Engineer: The target is a plasmid stabilization protein from Pseudomonadota, and the binder is an antibody Fv.

Target sequence: MRFRQLRGAIRDLDEALVHYARIHATLVRSLADEVGVARQRIGEQPDAWHPLGAGLRRYVLRRFPYTIIYRADPEEIVIVAYAHQRRRPGFWRNRLRTDE

Starting design: VH: EVQLQQSGPELVQPGASVKISCKTSGYTFTKHAMHWVKQSHGKSLEWIGGIFPAFDITSYKQSFKDKATLTVDKSSSTAYMELNSLTSEDSAVYYCATELRGYWGQGTLVTVSA VL: DILLTQSPAILSVSPGERVSFSCRASQSVRYRLHWFQQRINGSPRLLIEYASDLASGIPSRFSGSGSGTDFTLTINSVESEDIADYYCQQDRLLPWTFGSGTKLEIK

A model of the two together, with the target as the first chain:
């Protein structure tokens, strides 16, 4: 199963990692590790996680206030966002129209 | 509904210590950082530090490293800040806040008698 | 430390007027600039995050703009409940800092 990340998702993750790195190296390492495990679990079972409709699903991180928004297409998984739980719901929806 | 309920006002003598509590409900306590902020009368807000309960990690503004101690009790979903060696300059309202950009407590007034 | 300078210190306007609040950072914070409202005897309340993103539950009369070092909060038609102090806050670099605040008064 192939992964693709929208440009907005890449920016979301970079922002989160930079933020935690400025606070403590353990936090950034732990976030990166948990995202890696989450992507592996999504890749292994793309349909196992909470549906959002229109082919979208979400994976909620255990120790960080982030949710991975993704779409499971027939041959690839598209990461739409790494959404902080305090952000406005659906802030990432425009990315689907612009493929960004 | 998310709530952050802080302990009540404190009137204390110079040199004493005070421990402020911030009891939380309505969200997963361990997923979010808890931050503390000082607001002296007529002045802006000043970040004191934050604690990340899932990792038992604290971060302090340098000027507060010897003044404040942040702790949590995960079993009661309560965060604490202890201020030591109080002086009149420590008289202020102190807030707890989730993620700073999240929910805020109602504030705790600490008054250090002259 | 990044200094956030807010101007003016006091804004006095009539109901229904458009008002803008300025925040200037001593160095670039990119888009990591957030705006808070604090009513008398109240706790700070998030209005705008990441320079321009309206927070949940905040009326659409509030908006934010800017990036880097110069930021603006705007209320397009002031209402009586908007009487408050307004603060900008940055979280690009530790220690995180707040601006000096602008008081909004209604004539």
């Amino acid at each position: 199963m192939r992964f693709r990340q929208l440009r907005g998702a890449i920016r979301d993750l970079d922002e989160a990692l930079v933020h935690y790195a400025r606070i403590h190296a353990t936090l950034v390492r732990s976030l990166a590790d948990e995202v890696g495990v989450a992507r592996q679990r999504i890749g292994e079972q793309p349909d196992a996680w909470h549906p959002l409709g229109a082919g979208l699903r979400r994976y909620v991180l255990r120790r960080f206030p982030y949710t991975i928004i993704y779409r499971a297409d027939p041959e690839e998984i598209v990461i739409v966002a790494y959404a902080h739980q305090r952000r406005r719901p659906g802030f990432w929806r425009n990315r689907l129209r612009t493929d960004e | 509904e998310v709530q952050l309920q802080q302990s009540g006002p404190e009137l204390v003598q110079p040199g004493a210590s005070v421990k402020i509590s911030c009891k939380t409900s309505g969200y997963t306590f361990t997923k979010h950082a808890m931050h503390w902020v000082k607001q002296s009368h007529g002045k802006s807000l000043e970040w004191i530090g934050g604690i990340f309960p899932a990792f038992d990690i604290t971060s302090y503004k340098q000027s507060f490293k010897d003044k404040a101690t942040l702790t949590v009790d995960k079993s009661s979903s309560t965060a604490y800040m202890e201020l030591n060696s109080l002086t009149s300059e420590d008289s202020a309202v102190y807030y707890c806040a989730t993620e700073l950009r999240g929910y805020w407590g109602q504030g705790t007034l600490v008054t250090v008698s002259a | 430390d990044i200094l956030l300078t807010q101007s003016p210190a006091i804004l006095s306007v009539s109901p229904g007027e458009r008002v803008s609040f300025s925040c200037r950072a001593s160095q670039s914070v990119r888009y990591r600039l957030h705006w808070f409202q604090q009513r008398i005897n109240g706790s700070p309340r998030l209005l705008i995050e990441y320079a321009s993103d309206l927070a949940s539950g905040i009326p659409s009369r509030f908006s934010g703009s800017g990036s880097g070092t110069d930021f603006t909060l705007t209320i397009n038609s002031v209402e009586s409940e908007d009487i408050a102090d307004y603060y900008c806050q940055q979280d690009r670099l530790l220690p995180w800092t707040f601006g000096s605040g602008t008081k909004l008064e209604i004539k």

Where is the site?

Analyst: It spans the target's largely helical stretch from Glu15 to Ser30 and loops around Arg63 and Arg86. All structures and outcomes here are computed predictions, untested by experiment. Binder positions are marked VH or VL and numbered sequentially along each chain; unmarked residues are the target's.

Engineer: Take VH p.Phe55Leu/p.Leu100His. VH Phe55 rests against Leu27, Ser30, Arg63 and Phe64, while VH Leu100 has no steady contact. Suppose I claim this candidate binds better. Do you agree?

Analyst: No, it is predicted to bind worse. No reliable pose emerges, so contacts cannot explain why. The start remains the working design.

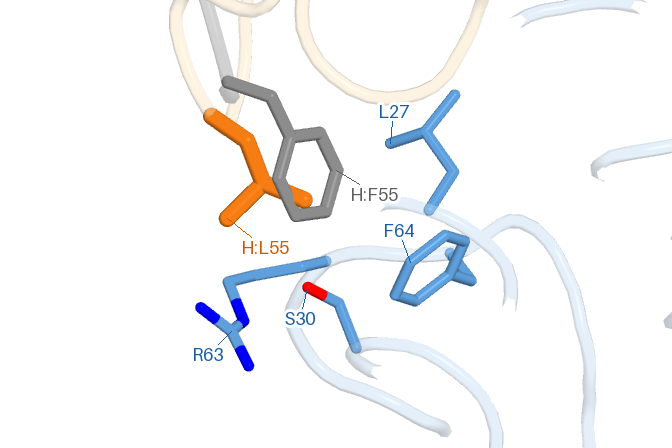
VH p.Phe55Leu is shown near Leu27, Arg63 and Phe64, with the old side chain gray, the new orange and target residues blue. The close-ups each come from a single predicted structure, whose polar contacts are dashed; only those that persist from model to model count as bonds in the text.

Engineer: Consider VH p.Thr28Ser/p.Leu100His with VL p.Arg32Tyr. Neither VH residue makes steady contact; VL Arg32 forms a salt bridge with Glu15 and a hydrogen bond with His19. Harmful or helpful?

Analyst: Helpful, by prediction, and this becomes the working design. The pose shifts: VH His100 hydrogen-bonds to Arg86, VL Tyr32 lies against Arg22, and VH Ser28 grazes Gln85. Engaging both arginines may outweigh the lost salt bridge.

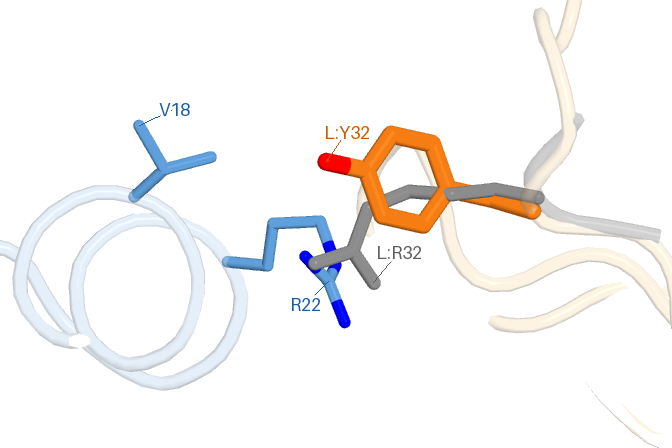
VL p.Arg32Tyr is shown near Val18 and Arg22, with the old binder overlaid on the new pose.

Engineer: VH Ala33 touches Ile23, and VL Asp91 holds Arg22 through a salt bridge and a backbone hydrogen bond. Would VH p.Ala33Lys with VL p.Asp91Tyr hurt the grip?

Analyst: Yes, predicted binding weakens greatly, with no dependable pose. Placing a charge beside nonpolar Ile23 and removing Arg22's acidic partner could both be costly.

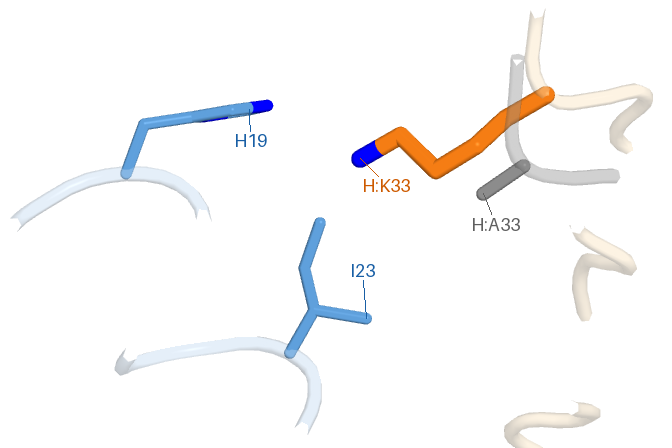
VH p.Ala33Lys is shown near His19 and Ile23.

Engineer: What would you expect from VH p.Thr58Ala with VL p.Glu49Tyr? VH Thr58 grazes His24, and the framework residue VL Glu49 forms a salt bridge with Arg86.

Analyst: Much weaker predicted binding, and the pose is uncertain. Tyrosine cannot balance Arg86's charge, which may contribute.

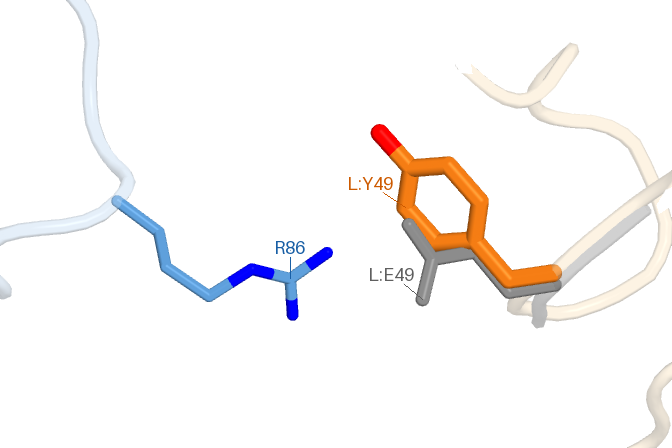
VL p.Glu49Tyr is shown near Arg86, overlaid on the earlier pose.

Engineer: VL Arg92 brushes Arg22, and VL Leu94 sits against Arg22 and Ile23. The claim is that VL p.Arg92Leu/p.Leu94Gln binds better. Agree or disagree?

Analyst: Agree, it is predicted to, and both mutations carry forward. VL Gln94 hydrogen-bonds to the backbone of Arg22 and Ile23, VL Trp96 gains contact with Ile23, and VL Leu92 still only brushes Arg22. The new bonds may help, as may removing a positive charge near that arginine.

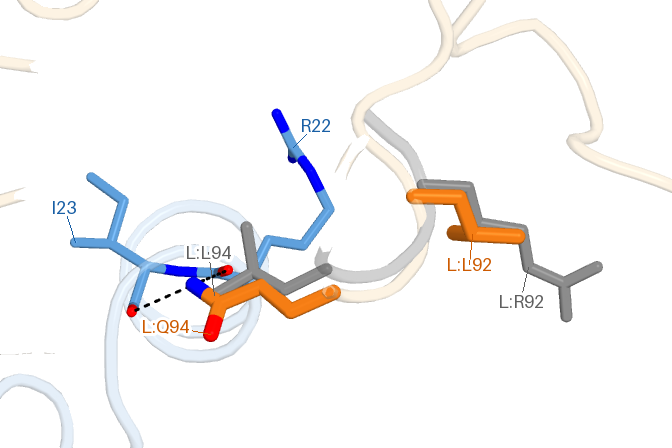
VL p.Arg92Leu/p.Leu94Gln is shown near Arg22 and Ile23.

Engineer: VH Thr30 skims Arg63, VH Ile57 covers His24, Thr26 and Leu27, and VH His100 bonds to Arg86. Is VH p.Thr30Ser/p.Ile57Met/p.His100Tyr harmful or helpful?

Analyst: Very harmful, as modelled, leaving no trustworthy pose. The bulkier tyrosine might disrupt the Arg86 bond, and flexible methionine might pack less well, but their effects are inseparable here.

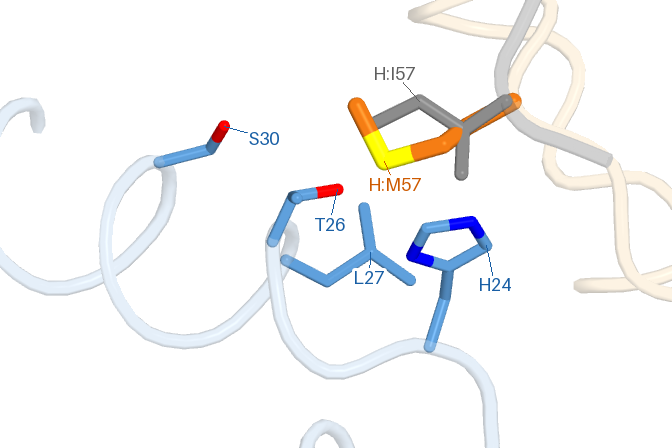
VH p.Ile57Met is shown near His24, Thr26 and Leu27.

Engineer: Would VH p.Phe55Leu/p.Ile57Val loosen the grip? VH Phe55 meets Leu27, Ser30, Arg63 and Phe64; VH Ile57 meets His24, Thr26 and Leu27.

Analyst: No, predicted binding improves, making this the working design. VH Val57 keeps the same partners, while VH Leu55 retains only Arg63 and Phe64. Contacts are also lost elsewhere, so they do not explain the gain. The same leucine was in the first candidate, suggesting that context matters.

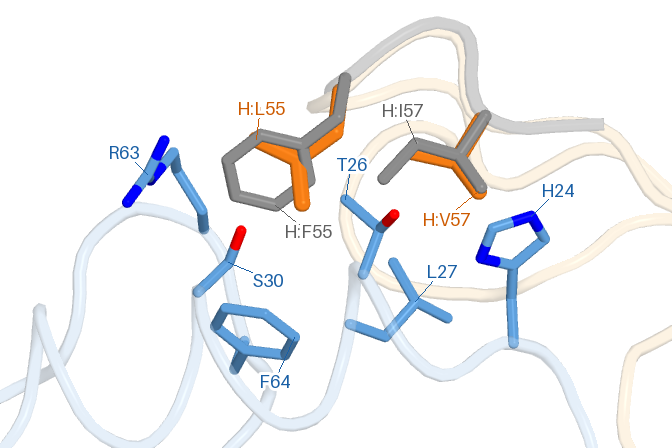
VH p.Phe55Leu/p.Ile57Val is shown near His24, Leu27, Arg63 and Phe64.

Engineer: VH Ser59 hydrogen-bonds to Ile23's backbone, and VL Leu92 hardly reaches Arg22. What should VH p.Ser59Arg with VL p.Leu92Gln do to binding?

Analyst: Weaken it, the prediction says. VH Arg59 leans on His24 without the backbone bond, and VL Gln92 stays marginal. Perhaps a flexible, charged side chain offers too little in exchange for that bond.

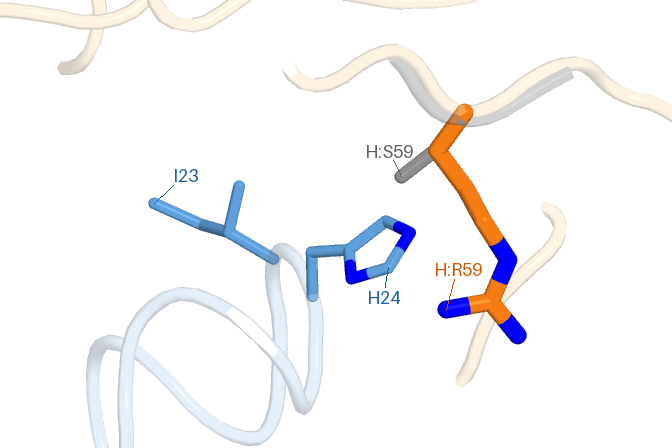
VH p.Ser59Arg is shown near Ile23 and His24.

Engineer: VH Phe52 presses against Leu27 and Phe64, and VH Leu55 against Arg63 and Phe64. Would you agree that VH p.Phe52Tyr/p.Leu55Ser binds better?

Analyst: No, it is predicted to be far worse. VH Tyr52 adds contact with Tyr20 and a hydrogen bond to Arg63's backbone, but VH Ser55 only skims Leu27 and Arg63, and VL Trp96 leaves Ile23. Lost nonpolar packing probably outweighs the added bonding.

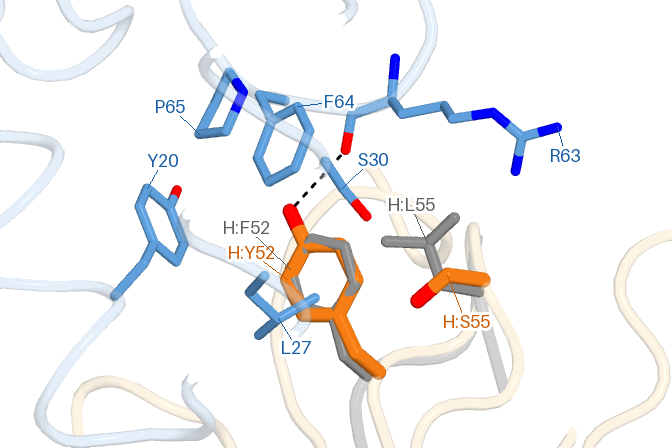
VH p.Phe52Tyr/p.Leu55Ser is shown near Tyr20, Leu27, Arg63 and Phe64.

Engineer: Is VH p.Phe52Val/p.Thr58Leu/p.Glu99Gln harmful or helpful? VH Phe52 covers Leu27 and Phe64, VH Thr58 grazes His24, and VH Glu99 hydrogen-bonds to His19 and touches Ile23.

Analyst: Severely harmful in the prediction, with no settled pose. Valine may underfill the aromatic ring's space, and neutral glutamine may suit His19 less well.

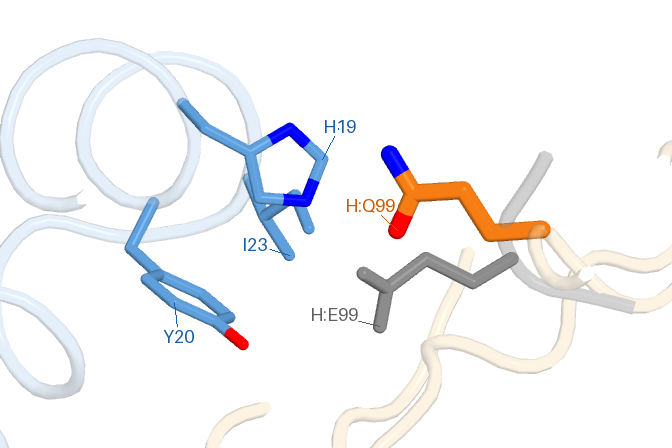
VH p.Glu99Gln is shown near His19, Tyr20 and Ile23, overlaid on the earlier pose.

Engineer: Would VH p.Lys31His/p.Ser59Asn with VL p.Tyr32Phe hurt binding? VH Lys31 bonds to Leu61's backbone and lies along Arg63, Phe64 and Pro65. VH Ser59 bonds to Ile23's backbone, and VL Tyr32 touches Arg22.

Analyst: Yes, modelled binding drops sharply. Without a credible pose, the cause stays unclear.

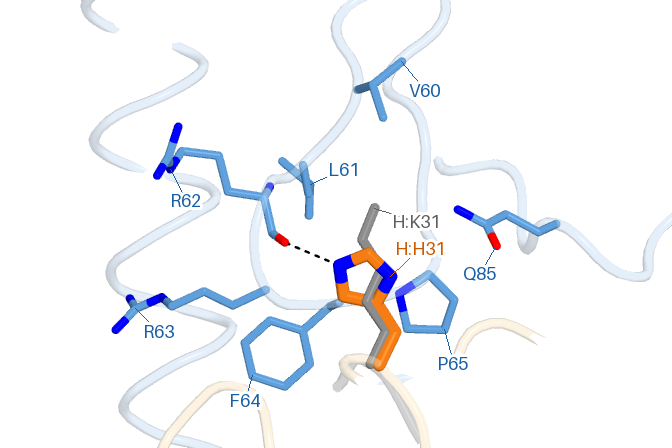
VH p.Lys31His is shown near Leu61, Arg63, Phe64 and Pro65.

Engineer: What do you expect from VH p.Lys31Val/p.Ser59Trp, replacing those same residues that bond to the Leu61 and Ile23 backbones?

Analyst: Stronger predicted binding, so both mutations join the working design. Both bonds disappear, but VH Val31 still fits against Arg63, Phe64 and Pro65, VH Trp59 covers Ile23 and His24, and VH Leu55 gains Ser30. Burying nonpolar surface plausibly more than compensates.

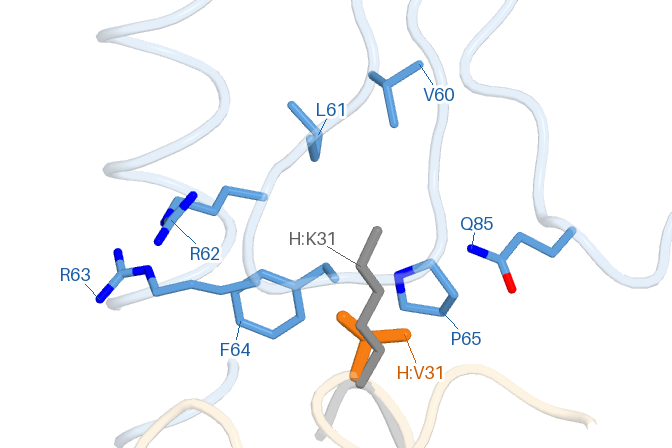
VH p.Lys31Val is shown near Leu61, Arg63, Phe64 and Pro65.

Engineer: VH Leu55 now meets Ser30, Arg63 and Phe64; VH Val57 meets His24, Thr26 and Leu27; VH Glu99 bonds to His19. Say VH p.Leu55Val/p.Val57Leu/p.Glu99Leu binds better. Agree or disagree?

Analyst: Disagree; computed binding is far worse. VH Val55 trades Arg63 for Leu27, and VH Leu57 keeps the same partners. VH Leu99 loses His19 and merely brushes Arg86, which separates from VH His100 and VL Glu49. Those polar losses are a likely cause.

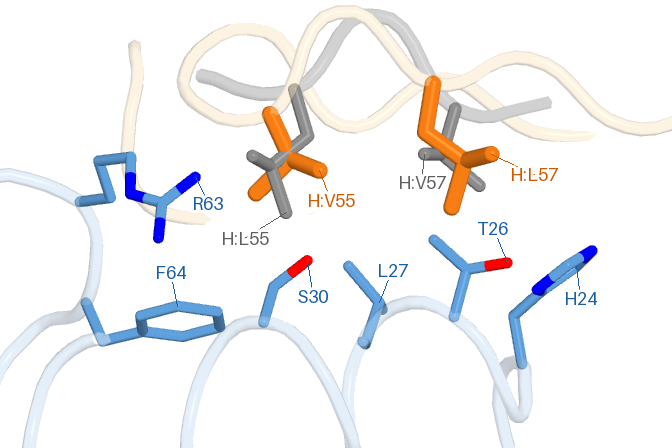
VH p.Leu55Val/p.Val57Leu is shown near His24, Leu27, Ser30 and Phe64.

Engineer: VH p.Glu99Leu with VL p.Tyr32Phe changes the partner of His19 and the ring against Arg22. Harmful or helpful?

Analyst: Very harmful, by prediction, and no convincing pose appears. Both mutations strip away polar groups, which this polar patch may need.

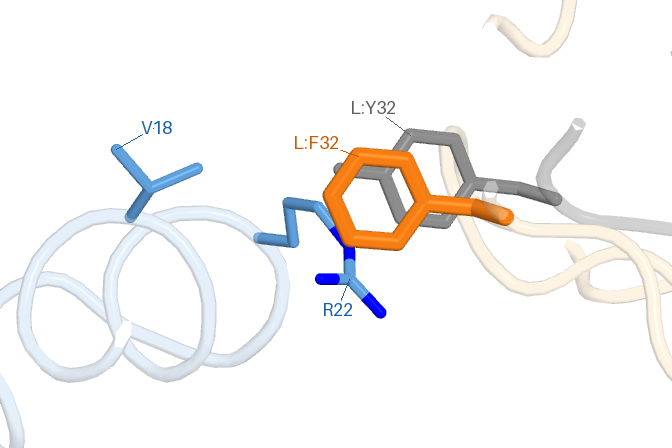
VL p.Tyr32Phe is shown near Val18 and Arg22.

Engineer: Together, VH Phe52 and VH Leu55 cover Leu27, Ser30, Arg63 and Phe64. Would VH p.Phe52Ser/p.Leu55Ser hurt the grip?

Analyst: Yes, it is expected to weaken greatly, and the pose is unresolved. Serines are probably too small and polar to cover Leu27 and Phe64.

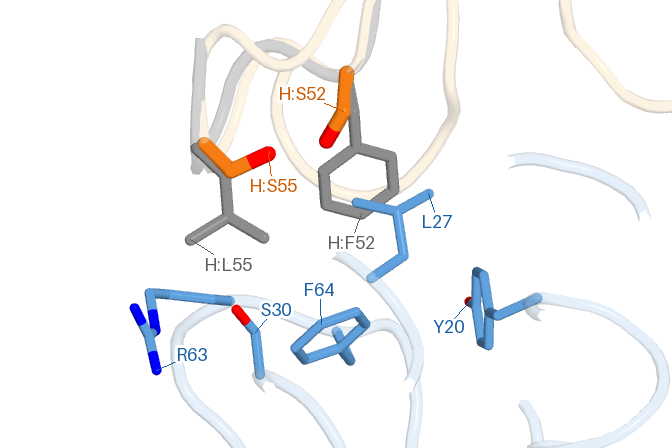
VH p.Phe52Ser/p.Leu55Ser is shown near Leu27, Arg63 and Phe64, overlaid on the earlier pose.

Engineer: What, if anything, should VH p.Glu99Asp with VL p.Tyr32Phe do? Again, the old residues contact His19 and Arg22, respectively.

Analyst: Greatly weaken predicted binding. VL Phe32 still lies against Arg22, but VH Asp99 makes no lasting contact. Aspartate keeps the charge yet seems too short to reach His19, although the missing tyrosine hydroxyl may also matter.

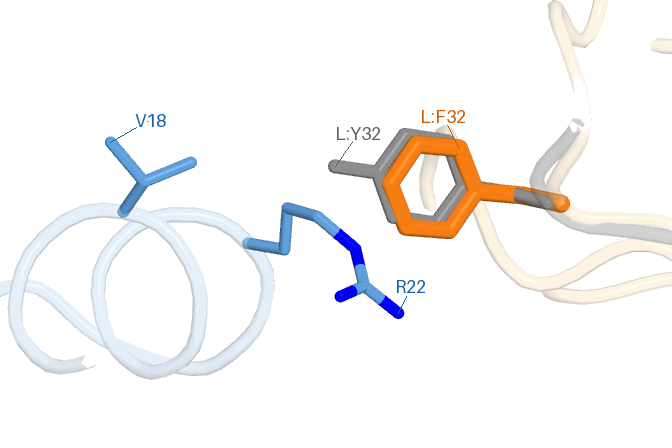
VL p.Tyr32Phe is shown beside Val18 and Arg22.

Engineer: VH p.Leu55Thr/p.Glu99Asn replaces the leucine on Ser30, Arg63 and Phe64 and the glutamate bonded to His19. Do you agree with a claim of better binding?

Analyst: No, the prediction is far worse. VH Thr55 contacts only Leu27, VH Asn99 scarcely reaches His19 and Arg86, and VH His100 loses its Arg86 bond. Both replacements may be too short.

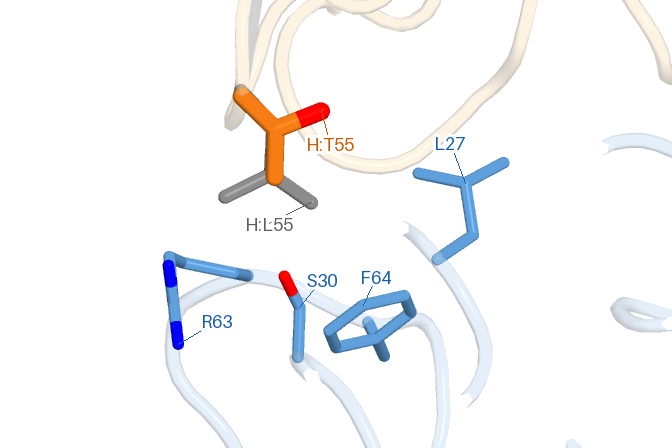
VH p.Leu55Thr is shown near Leu27, Ser30, Arg63 and Phe64.

Engineer: VL Asp91 pairs with Arg22's charge, and VL Gln94 bonds to the backbone of Arg22 and Ile23. Is VL p.Asp91Phe/p.Gln94Tyr harmful or helpful?

Analyst: Strongly harmful, as computed, with no reliable pose. The aromatic rings presumably cannot reproduce that salt bridge and hydrogen-bond geometry.

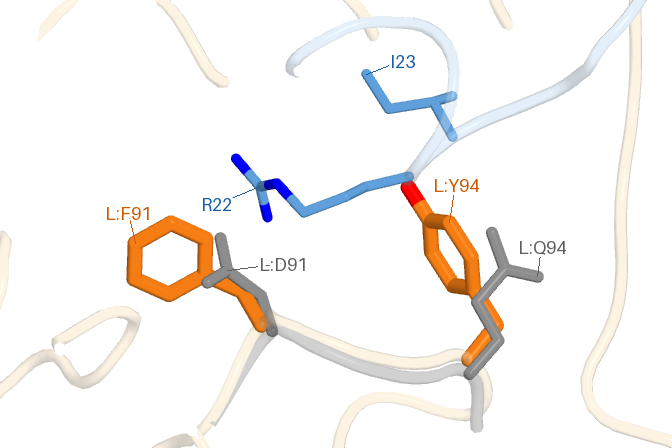
VL p.Asp91Phe/p.Gln94Tyr is shown near Arg22 and Ile23, overlaid on the earlier pose.

Engineer: Which design comes out best?

Analyst: The one carrying VH p.Thr28Ser/p.Lys31Val/p.Phe55Leu/p.Ile57Val/p.Ser59Trp/p.Leu100His and VL p.Arg32Tyr/p.Arg92Leu/p.Leu94Gln. It is predicted to bind far better than the start, with a confidently modelled interface.

Final design: VH: EVQLQQSGPELVQPGASVKISCKTSGYSFTVHAMHWVKQSHGKSLEWIGGIFPALDVTWYKQSFKDKATLTVDKSSSTAYMELNSLTSEDSAVYYCATEHRGYWGQGTLVTVSA VL: DILLTQSPAILSVSPGERVSFSCRASQSVRYYLHWFQQRINGSPRLLIEYASDLASGIPSRFSGSGSGTDFTLTINSVESEDIADYYCQQDLLQPWTFGSGTKLEIK

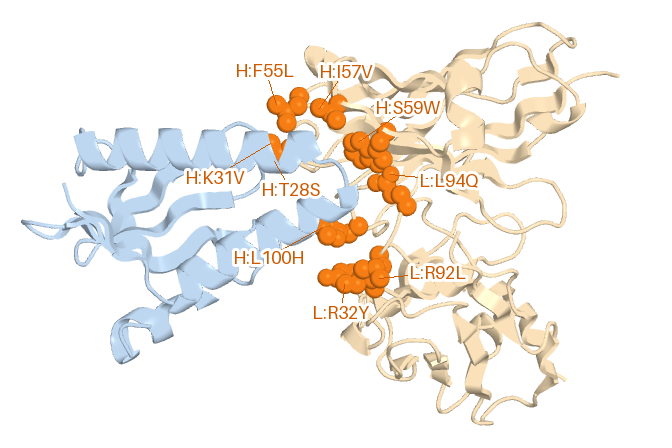
The whole final complex is shown with the target pale blue, the binder pale orange and side chains that differ from the start as orange spheres.

Engineer: What does this target want from a binder?

Analyst: The predictions favor nonpolar packing combined with precisely placed polar partners. Aromatic VH Phe52 and aliphatic VH Val31, VH Leu55 and VH Val57 cover the surface around Leu27, Phe64 and Pro65, while the broad ring of VH Trp59 covers Ile23 and His24.

Arg22 and Arg86 each get an acid and a ring: VL Asp91 and VL Tyr32 for the former, VL Glu49 and VH His100 for the latter. VH Glu99 has the length to reach His19, and the amide of VL Gln94 bonds to the target's backbone.

Since mutations always come in groups here, these individual roles are inferences. Still, the predictions favor keeping all three acids and avoiding small polar residues at VH positions 52 and 55, aromatics at VL positions 49 and 91, and shorter or uncharged side chains at VH position 99.